The target was a GIY-YIG nuclease family protein from Psychrobacter. Its binding site consisted mostly of loops, with nonpolar side chains flanked by charged residues and accessible backbone groups.

Target sequence: MANNDGYIYILTNKFVPNIYKIGYTKRNPIERAKEISRATGVAGEWKVSRDWPVTEAYQTEQYIFAEFKSYRLDKKGEMFDFQGKGVEYVIKKMDNLLLKKQQKLKDYIDKLNKEKIEVQNRN

Starting sequence of the 87-residue minibinder: MKTKKELIKEFKKVAKSAKKRGKIDEKEFKKLVRDFEKIMKEGPSEKTEKRGEKLFKKARKAGFSRKELAKIVIIVLEGLKLAAQQQ

Predicted starting complex, target first:
């Protein structure tokens, strides 16, 4: 089985409050945050405020970026501003979004399984 | 490696862009520049966390574009990195 699973993460930085980095990694989100911090600022400045284990992490990130398009500041930095709202607001929006995506996936799989059973019953 | 003077010039460019679009006046421009200069002088600390929060609140409320805000984030973080290296 090809492992396309990973993590969606929200990073925060106390020196740029209410600006978030949102992305994915197939590896450790804490180590990913350290890599990003070394590239942009003082060591440890981009910290993981929350991560979510997800299936199809790249596809999930693309879904998130599409849904959050209006909050995205810059494609290069993958930075987001939710109209100045705090991290708890953003985590809640992400929780709801990922729940909705997982329910859509479950519904699609159930539909495919129902269609498979119907085809088998006809044959 | 960028210098303090180069980062201040970059910050001024972004703030001047917002000024040309009518989002801030000369007084607001000078205040934002002075606030960034204080961040550069003080370096990473609890005090500069509060200065950063106020700076971004002012820029967001004034109507800086998303691109202008993104540039300011990068400039502030680069400035803090430089200030930390000089301590």
């Amino acid at each position: 089985m090809a492992n396309n699973d990973g993590y969606i993460y929200i990073l925060t930085n106390k020196f740029v409050p209410n600006i978030y980095k949102i992305g994915y990694t197939k590896r450790n989100p804490i180590e990913r945050a350290k890599e990003i911090s070394r590239a942009t600022g003082v060591a440890g400045e981009w910290k993981v405020s929350r991560d979510w284990p997800v299936t199809e992490a790249y596809q999930t990130e693309q879904y998130i970026f599409a849904e959050f398009k209006s909050y995205r500041l810059d494609k290069k930095g993958e930075m987001f501003d939710f109209q100045g709202k705090g991290v708890e607001y953003v985590i809640k929006k992400m929780d709801n979004l990922l729940l909705k995506k997982q329910q859509k996936l479950k519904d699609y799989i159930d539909k495919l399984n129902k269609e498979k059973i119907e085809v088998q019953n006809r044959n | 490696m960028k210098t303090k003077k180069e980062l201040i010039k970059e910050f001024k460019k972004v703030a001047k862009s917002a000024k040309k679009r009518g989002k801030i006046d000369e007084k607001e421009f000078k205040k934002l520049v002075r606030d960034f200069e204080k961040i550069m002088k003080e370096g990473p600390s609890e005090k500069t966390e509060k200065r950063g929060e106020k700076l971004f609140k002012k820029a967001r409320k004034a109507g800086f574009s998303r691109k202008e805000l993104a540039k300011i984030v990068i400039i502030v973080l680069e400035g803090l990195k430089l200030a930390a290296q000089q301590q």

The binder initially covered the target's Phe15, Val16, Pro17 and Leu73, mainly with its third and fourth helices, and formed salt bridges to the target's Lys14 and Asp81. All structures and binding effects were computed rather than measured, and may be mistaken. Every mutation was in the binder, and each mutant was compared with the working design, the best sequence up to that point.

## Mutant 1

Glu49Asp with Leu77Gln was predicted to impair binding severely. In helix 3, Glu49 had formed a salt bridge with target Lys14, while Leu77 in helix 4 had rested against target Val16, Thr40 and Trp46. No reliable complex emerged. Placing a polar amide in largely nonpolar surroundings may have been costly, as may shortening the acid. The starting sequence remained the working design.

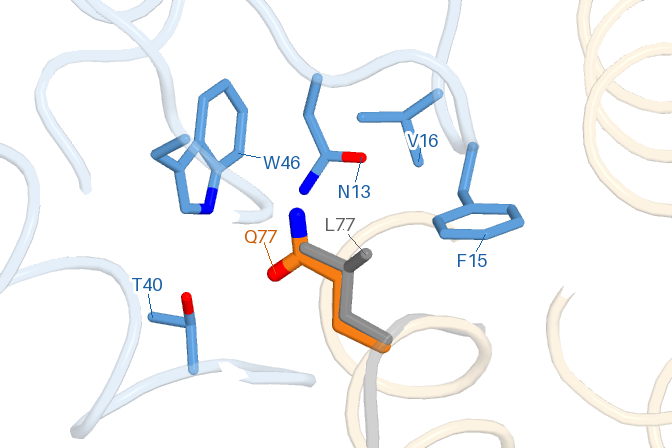
Leu77Gln overlaid on the earlier pose near target Val16, Thr40 and Trp46, with the old side chain gray, the new one orange and target residues blue. Here and below, any dashes link polar atoms that lie close in one sampled model; the description keeps to bonds found in a majority of the models.

## Mutant 2

The predicted effect of Glu49Asp, Lys67Thr and Glu78Thr was strongly negative, and they were dropped. The mutant could not be placed with confidence. Binder Lys67 and Glu78 had only grazed the target, so suspicion fell on aspartate's shorter reach toward target Lys14, although two threonines could also have destabilized helix 4.

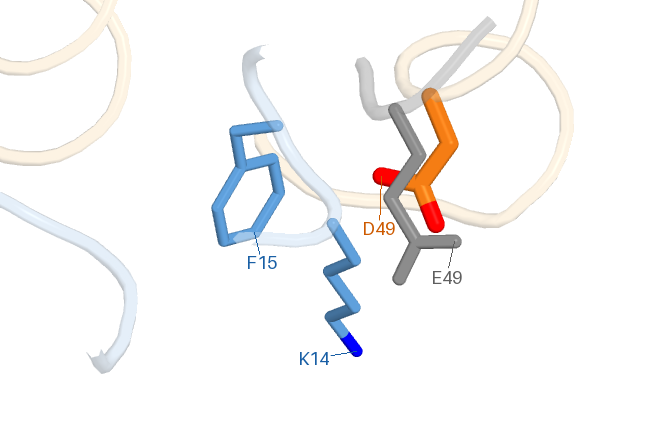
Glu49Asp beside target Lys14 and Phe15.

## Mutant 3

Arg60Gly and Val73Leu were expected to reduce affinity sharply. Binder Arg60 had paired with target Asp81, and Val73 had nestled against target Val16, Ile19 and Met79. Glycine removes the charge and tends to loosen helices, while leucine needs more room than valine. Either could explain the lack of a dependable pose, and neither was kept.

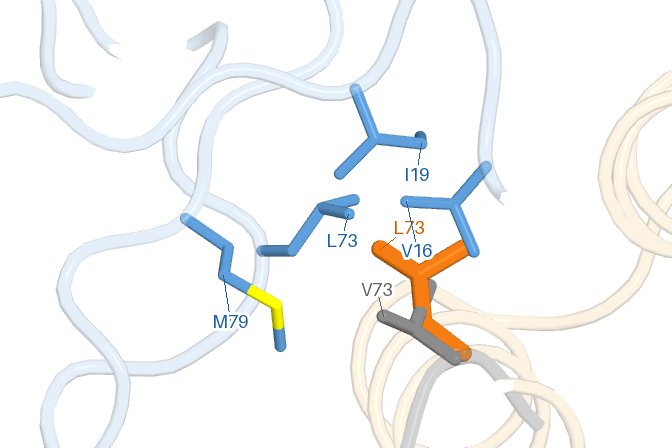
Val73Leu overlaid on the earlier pose, among target Val16, Ile19, Leu73 and Met79.

## Mutant 4

Combining Arg60Ser, Lys67Tyr and Val73Phe had a large negative predicted effect. Serine could not reproduce the salt bridge to target Asp81, and phenylalanine may have crowded the patch around target Val16. With no convincing bound structure, their roles and that of the peripheral tyrosine stayed unresolved. The working design was unchanged.

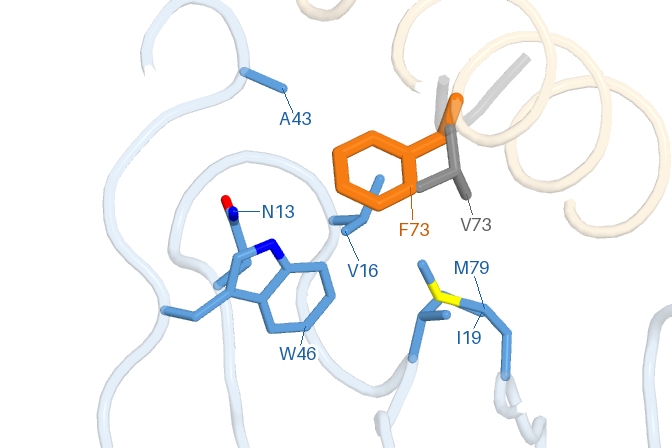
Val73Phe with target Val16, Ile19, Trp46 and Met79.

## Mutant 5

Arg66Trp with Ala84Phe was predicted to weaken binding greatly and was discarded. In helix 4, Arg66 had donated a hydrogen bond to the backbone of target Ser70 and lain against target Leu73, whereas Ala84 had scarcely reached target Val42. The new binding mode was uncertain, but a rigid indole plausibly made a poor substitute for arginine's flexible, charged donor.

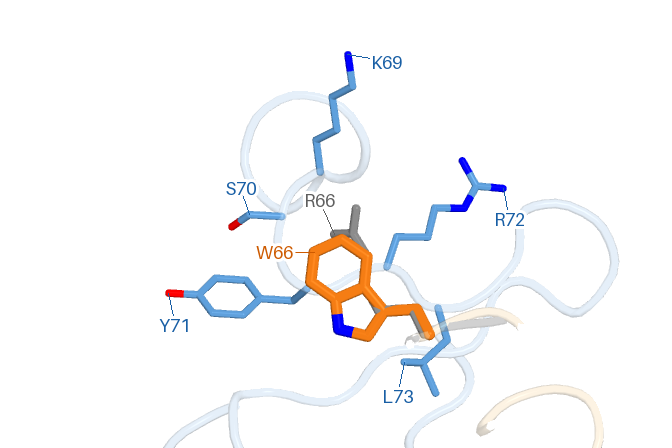
Arg66Trp overlaid on the earlier pose, beside target Lys69 through Leu73.

## Mutant 6

For Pro44Glu, Gly52Val and Arg66Tyr, the predicted effect was negative. The tyrosine lay along target Ser70 to Leu73 and hydrogen-bonded to the backbone of Asp81 instead of Ser70. Binder Val52 reached target Val16 and Pro17, and loop residue 44 still met target Phe15. However, the salt bridge to target Lys14 disappeared, along with packing by binder Glu53 on target Pro17 and binder Leu77 on target Trp46. These losses apparently outweighed the gains, and the mutant was set aside.

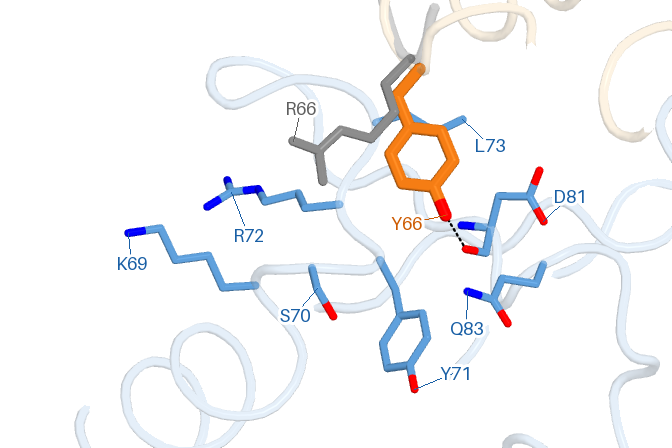
Arg66Tyr with target Ser70 through Leu73 and Asp81.

## Mutant 7

Thr48Ser and Leu69Ile were predicted to improve binding, and both entered the working design. Residue 48 in helix 3 only brushed target Phe15 before and after. In helix 4, Ile69 gave up leucine's packing against target Leu73 for a marginal touch on Asp81, and binder Ala70 lost contact with target Asp74. The contacts did not explain the gain.

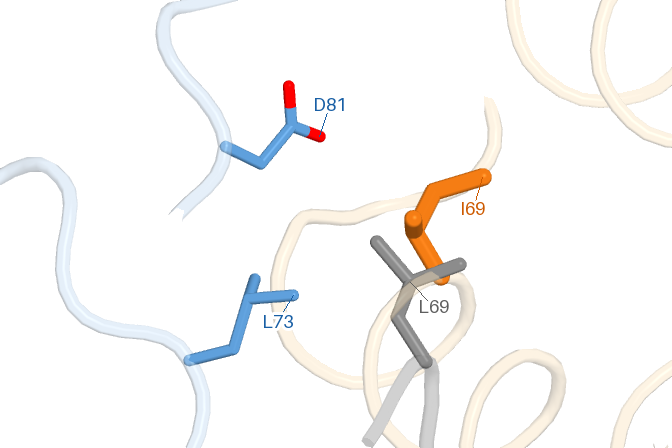
Leu69Ile near target Leu73 and Asp81.

## Mutant 8

Arg60Gln, Ala70Pro and Lys81Arg were expected to reduce affinity substantially and were not retained. No trustworthy pose was found. Proline, lacking a backbone amide hydrogen, may have distorted helix 4 where it met target Leu73. Glutamine also removed the charge facing target Asp81, while arginine replaced a lysine that had hydrogen-bonded to the backbone of target Ala39.

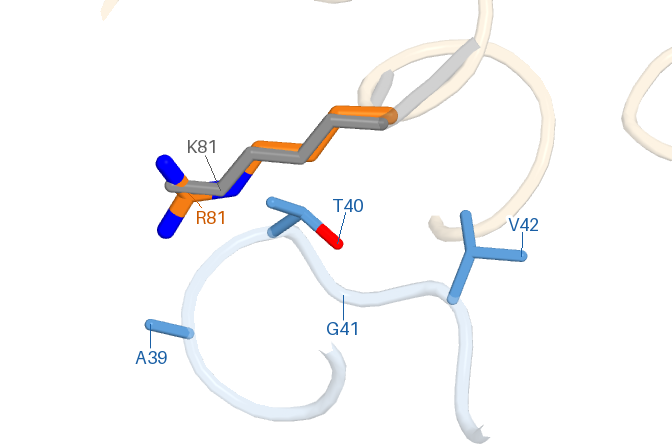
Lys81Arg overlaid on the earlier pose, beside target Ala39 through Val42.

## Mutant 9

The predicted effect of Glu49Lys with Glu53Met was markedly negative. Binder Lys49 lost the salt bridge to target Lys14 and the packing against Phe15, while Met53 preserved the contact with target Pro17. Facing one lysine with another seemed the likelier cause, though it was not tested alone. Both mutations were rejected.

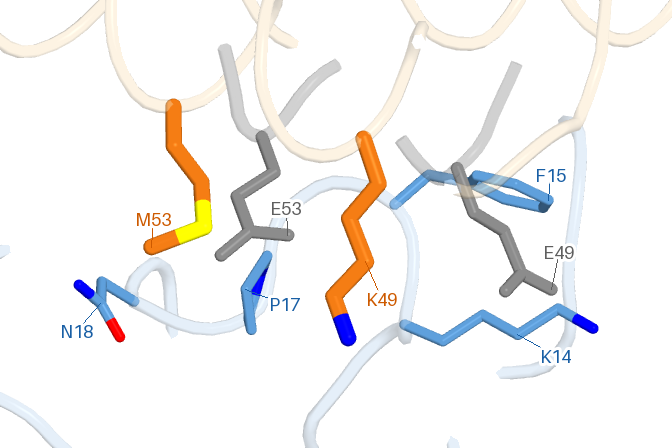
Glu49Lys and Glu53Met opposite target Lys14, Phe15, Pro17 and Asn18.

## Mutant 10

Glu46Asp with Glu49Ala was expected to enhance affinity. Binder Glu46 had made no consistent contact, but Asp46 took over the salt bridge to target Lys14, while Ala49 still sat against target Lys14 and Phe15. Binder Phe56 and Val76 gained contacts with target Pro17 and Val16, respectively, although binder Pro44 left Phe15. Relocating the acid may have preserved the charge pair while a small residue allowed a closer fit. Both mutations were carried forward.

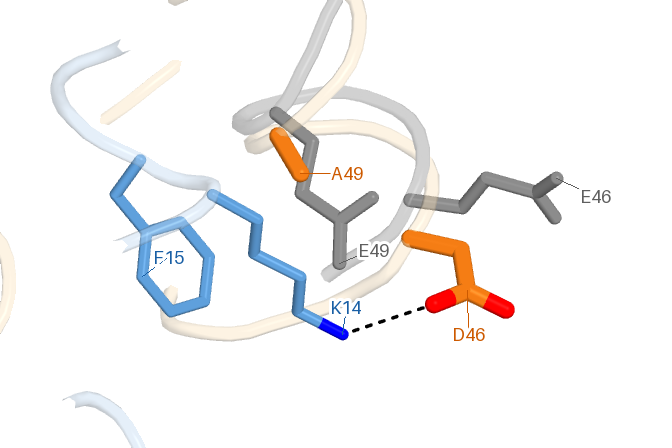
Glu49Ala and Glu46Asp beside target Lys14 and Phe15.

## Mutant 11

Ala49Leu and Glu53Trp were predicted to impair binding heavily, leaving the working design as it was. The original residues had lain against target Lys14, Phe15 and Pro17, and the mutant had no well-defined pose. This face of helix 3 may have been too close to the target loop to accept two larger side chains.

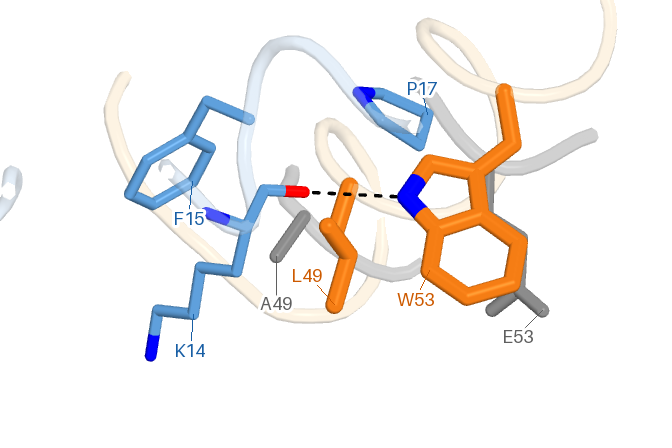
Ala49Leu and Glu53Trp with target Lys14, Phe15 and Pro17.

## Mutant 12

Glu53Phe with Val76Ile had a negative predicted effect and was not adopted. Residue 53 in helix 3 still contacted target Pro17, and residue 76 in helix 4 still contacted target Val16. The added nonpolar bulk thus found no new partner, but the contacts gave no clear reason for the decline.

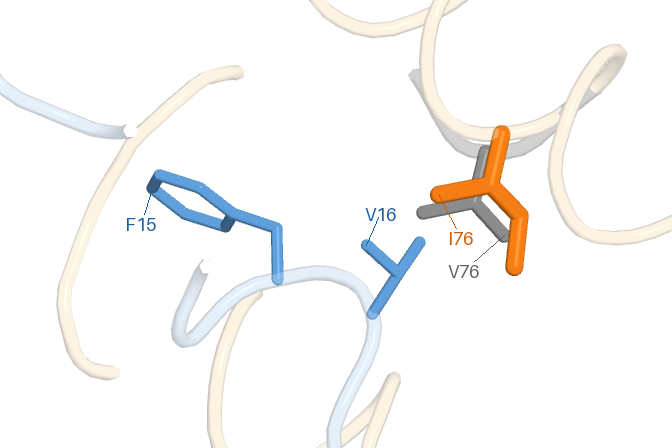
Val76Ile next to target Phe15 and Val16.

## Mutant 13

Together, Arg51Tyr, Ala70Phe and Lys81Ala were predicted to improve binding. In helix 4, Phe70 extended alanine's contact with target Leu73 to Asp74, and Ala81 settled against target Gly41, which lysine had only skimmed. Binder residue 51 remained without a stable partner, and Val73 lost contact with target Met79. Broader coverage by the ring and a snug fit at the glycine could both have helped. All three mutations joined the working design.

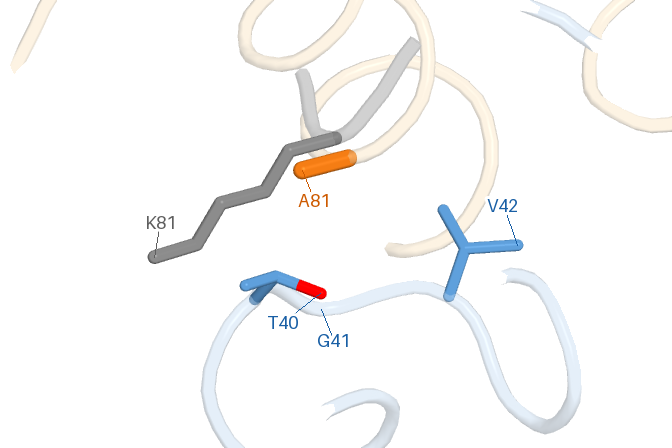
Lys81Ala beside target Thr40, Gly41 and Val42.

## Mutant 14

Arg60Gln and Phe70Tyr were expected to reduce affinity, and neither was kept. Tyrosine covered target Leu73 and Asp74 as phenylalanine had, whereas glutamine replaced the salt bridge to target Asp81 with a hydrogen bond and no longer lay against target Gly84. Binder Val73 also traded target Val16 for Met79. The lost charge pairing was a plausible cause, although the added hydroxyl could not be excluded.

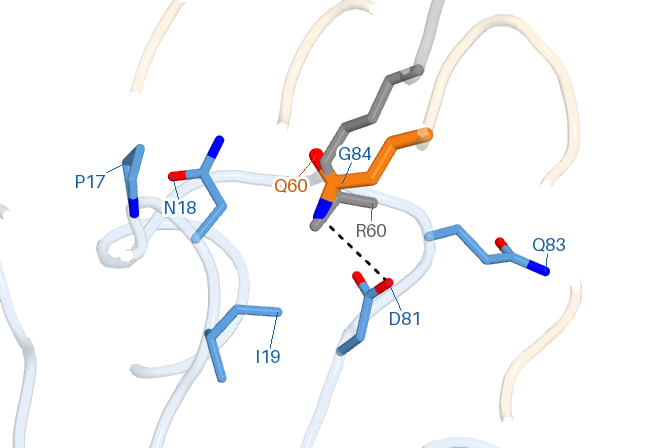
Arg60Gln near target Asp81, Gln83 and Gly84.

## Mutant 15

The predicted effect of Ser48Ala with Val73Ala was roughly neutral, so the working design stood. Binder Ala73 kept target Val16 but lost Ile19, while binder Ala48 and Phe70 gained packing against target Phe15 and Met79, respectively. These gains may have offset the smaller side chain at position 73.

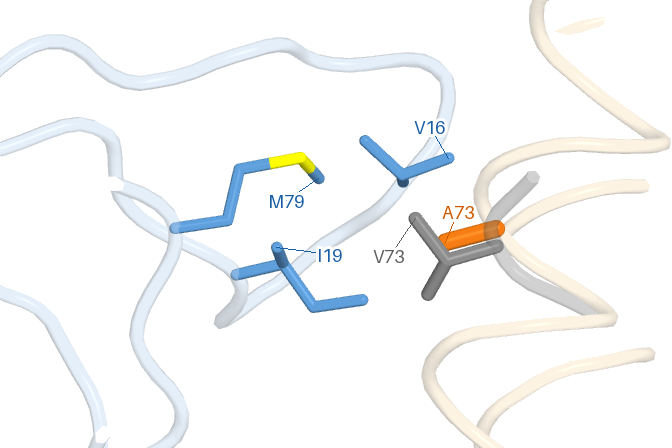
Val73Ala among target Val16, Ile19 and Met79.

## Mutant 16

Arg60Tyr with Val76Phe was predicted to impair binding considerably and was discarded. Tyrosine hydrogen-bonded to target Asp81 but offered it no positive charge. Binder Phe76 reached target Phe15 as well as Val16, and its helix gained other contacts, yet binder Pro44, Phe56 and Ala81 each lost one. This pattern suggested that the rings had shifted the interface without compensating for the salt bridge.

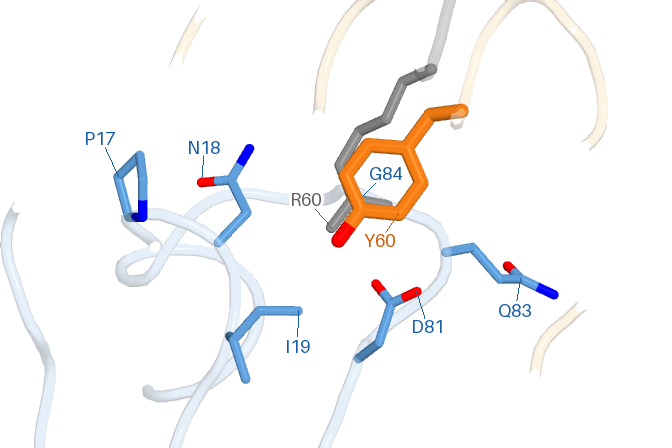
Arg60Tyr near target Asp81, Gln83 and Gly84.

## Mutant 17

Arg66Asp and Val73Met were expected to reduce affinity steeply and were not carried forward. Binder Arg66 had hydrogen-bonded to the backbone of target Ser70 and Arg72; aspartate, short and unable to donate such bonds, made no lasting contact. Binder Met73 retained target Val16 but lost Ile19, and binder Pro44, Val76 and Ala81 also lost packing. Both the missing backbone bonds and the longer methionine may have unseated helix 4.

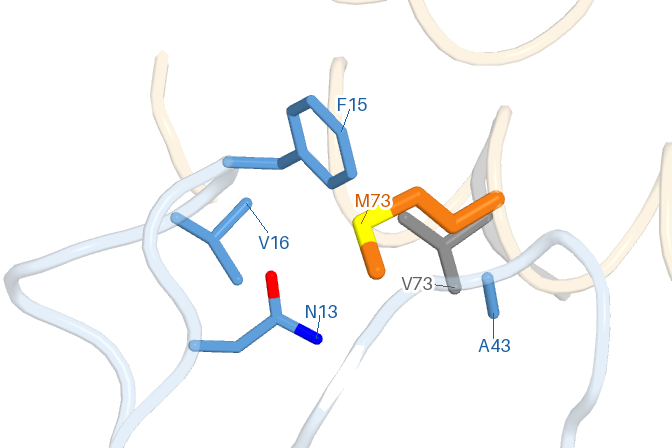
Val73Met with the old binder overlaid on the new pose, near target Asn13, Phe15, Val16 and Ala43.

## The final design and the target's preferences

Mutant 13 was the best design overall, with predicted binding far better than that of the start. It carried Glu46Asp, Thr48Ser, Glu49Ala, Arg51Tyr, Leu69Ile, Ala70Phe and Lys81Ala.

Final sequence: MKTKKELIKEFKKVAKSAKKRGKIDEKEFKKLVRDFEKIMKEGPSDKSAKYGEKLFKKARKAGFSRKEIFKIVIIVLEGLALAAQQQ

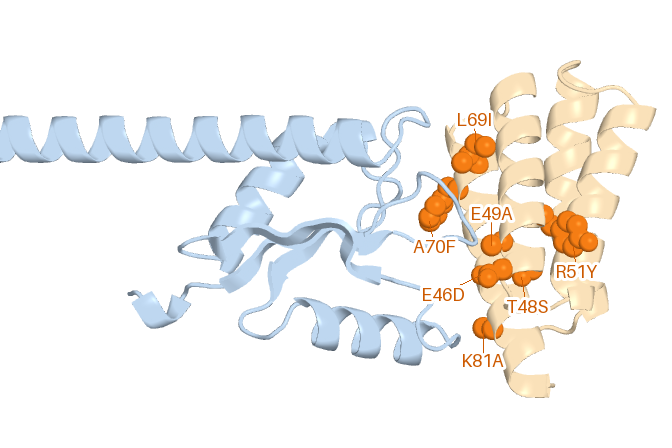
The final complex, with the target pale blue, the binder pale orange and side chains differing from the start as orange spheres.

Because mutations always came in groups, preferences at single positions remained inferences. The predictions favored a nonpolar center, with binder Phe56, Val73, Val76, Leu77 and Leu80 covering target Phe15, Val16, Pro17 and Ile19. Around it, they favored alanine at binder positions 49 and 81, close against the target loops, and phenylalanine at 70 over target Leu73 and Asp74. Charged binder residues completed the interface: an acid within reach of target Lys14, best supplied by Asp46 alongside Ala49; Arg60 opposite target Asp81; and Arg66 bonding to the target backbone at Ser70 and Arg72.

The predictions disfavored every mutant that replaced either of these arginines, enlarged Val73 or Val76, or exchanged Glu53 for a large nonpolar residue. They also argued against aspartate, lysine or leucine at binder position 49, a polar residue at 77, and proline within helix 4.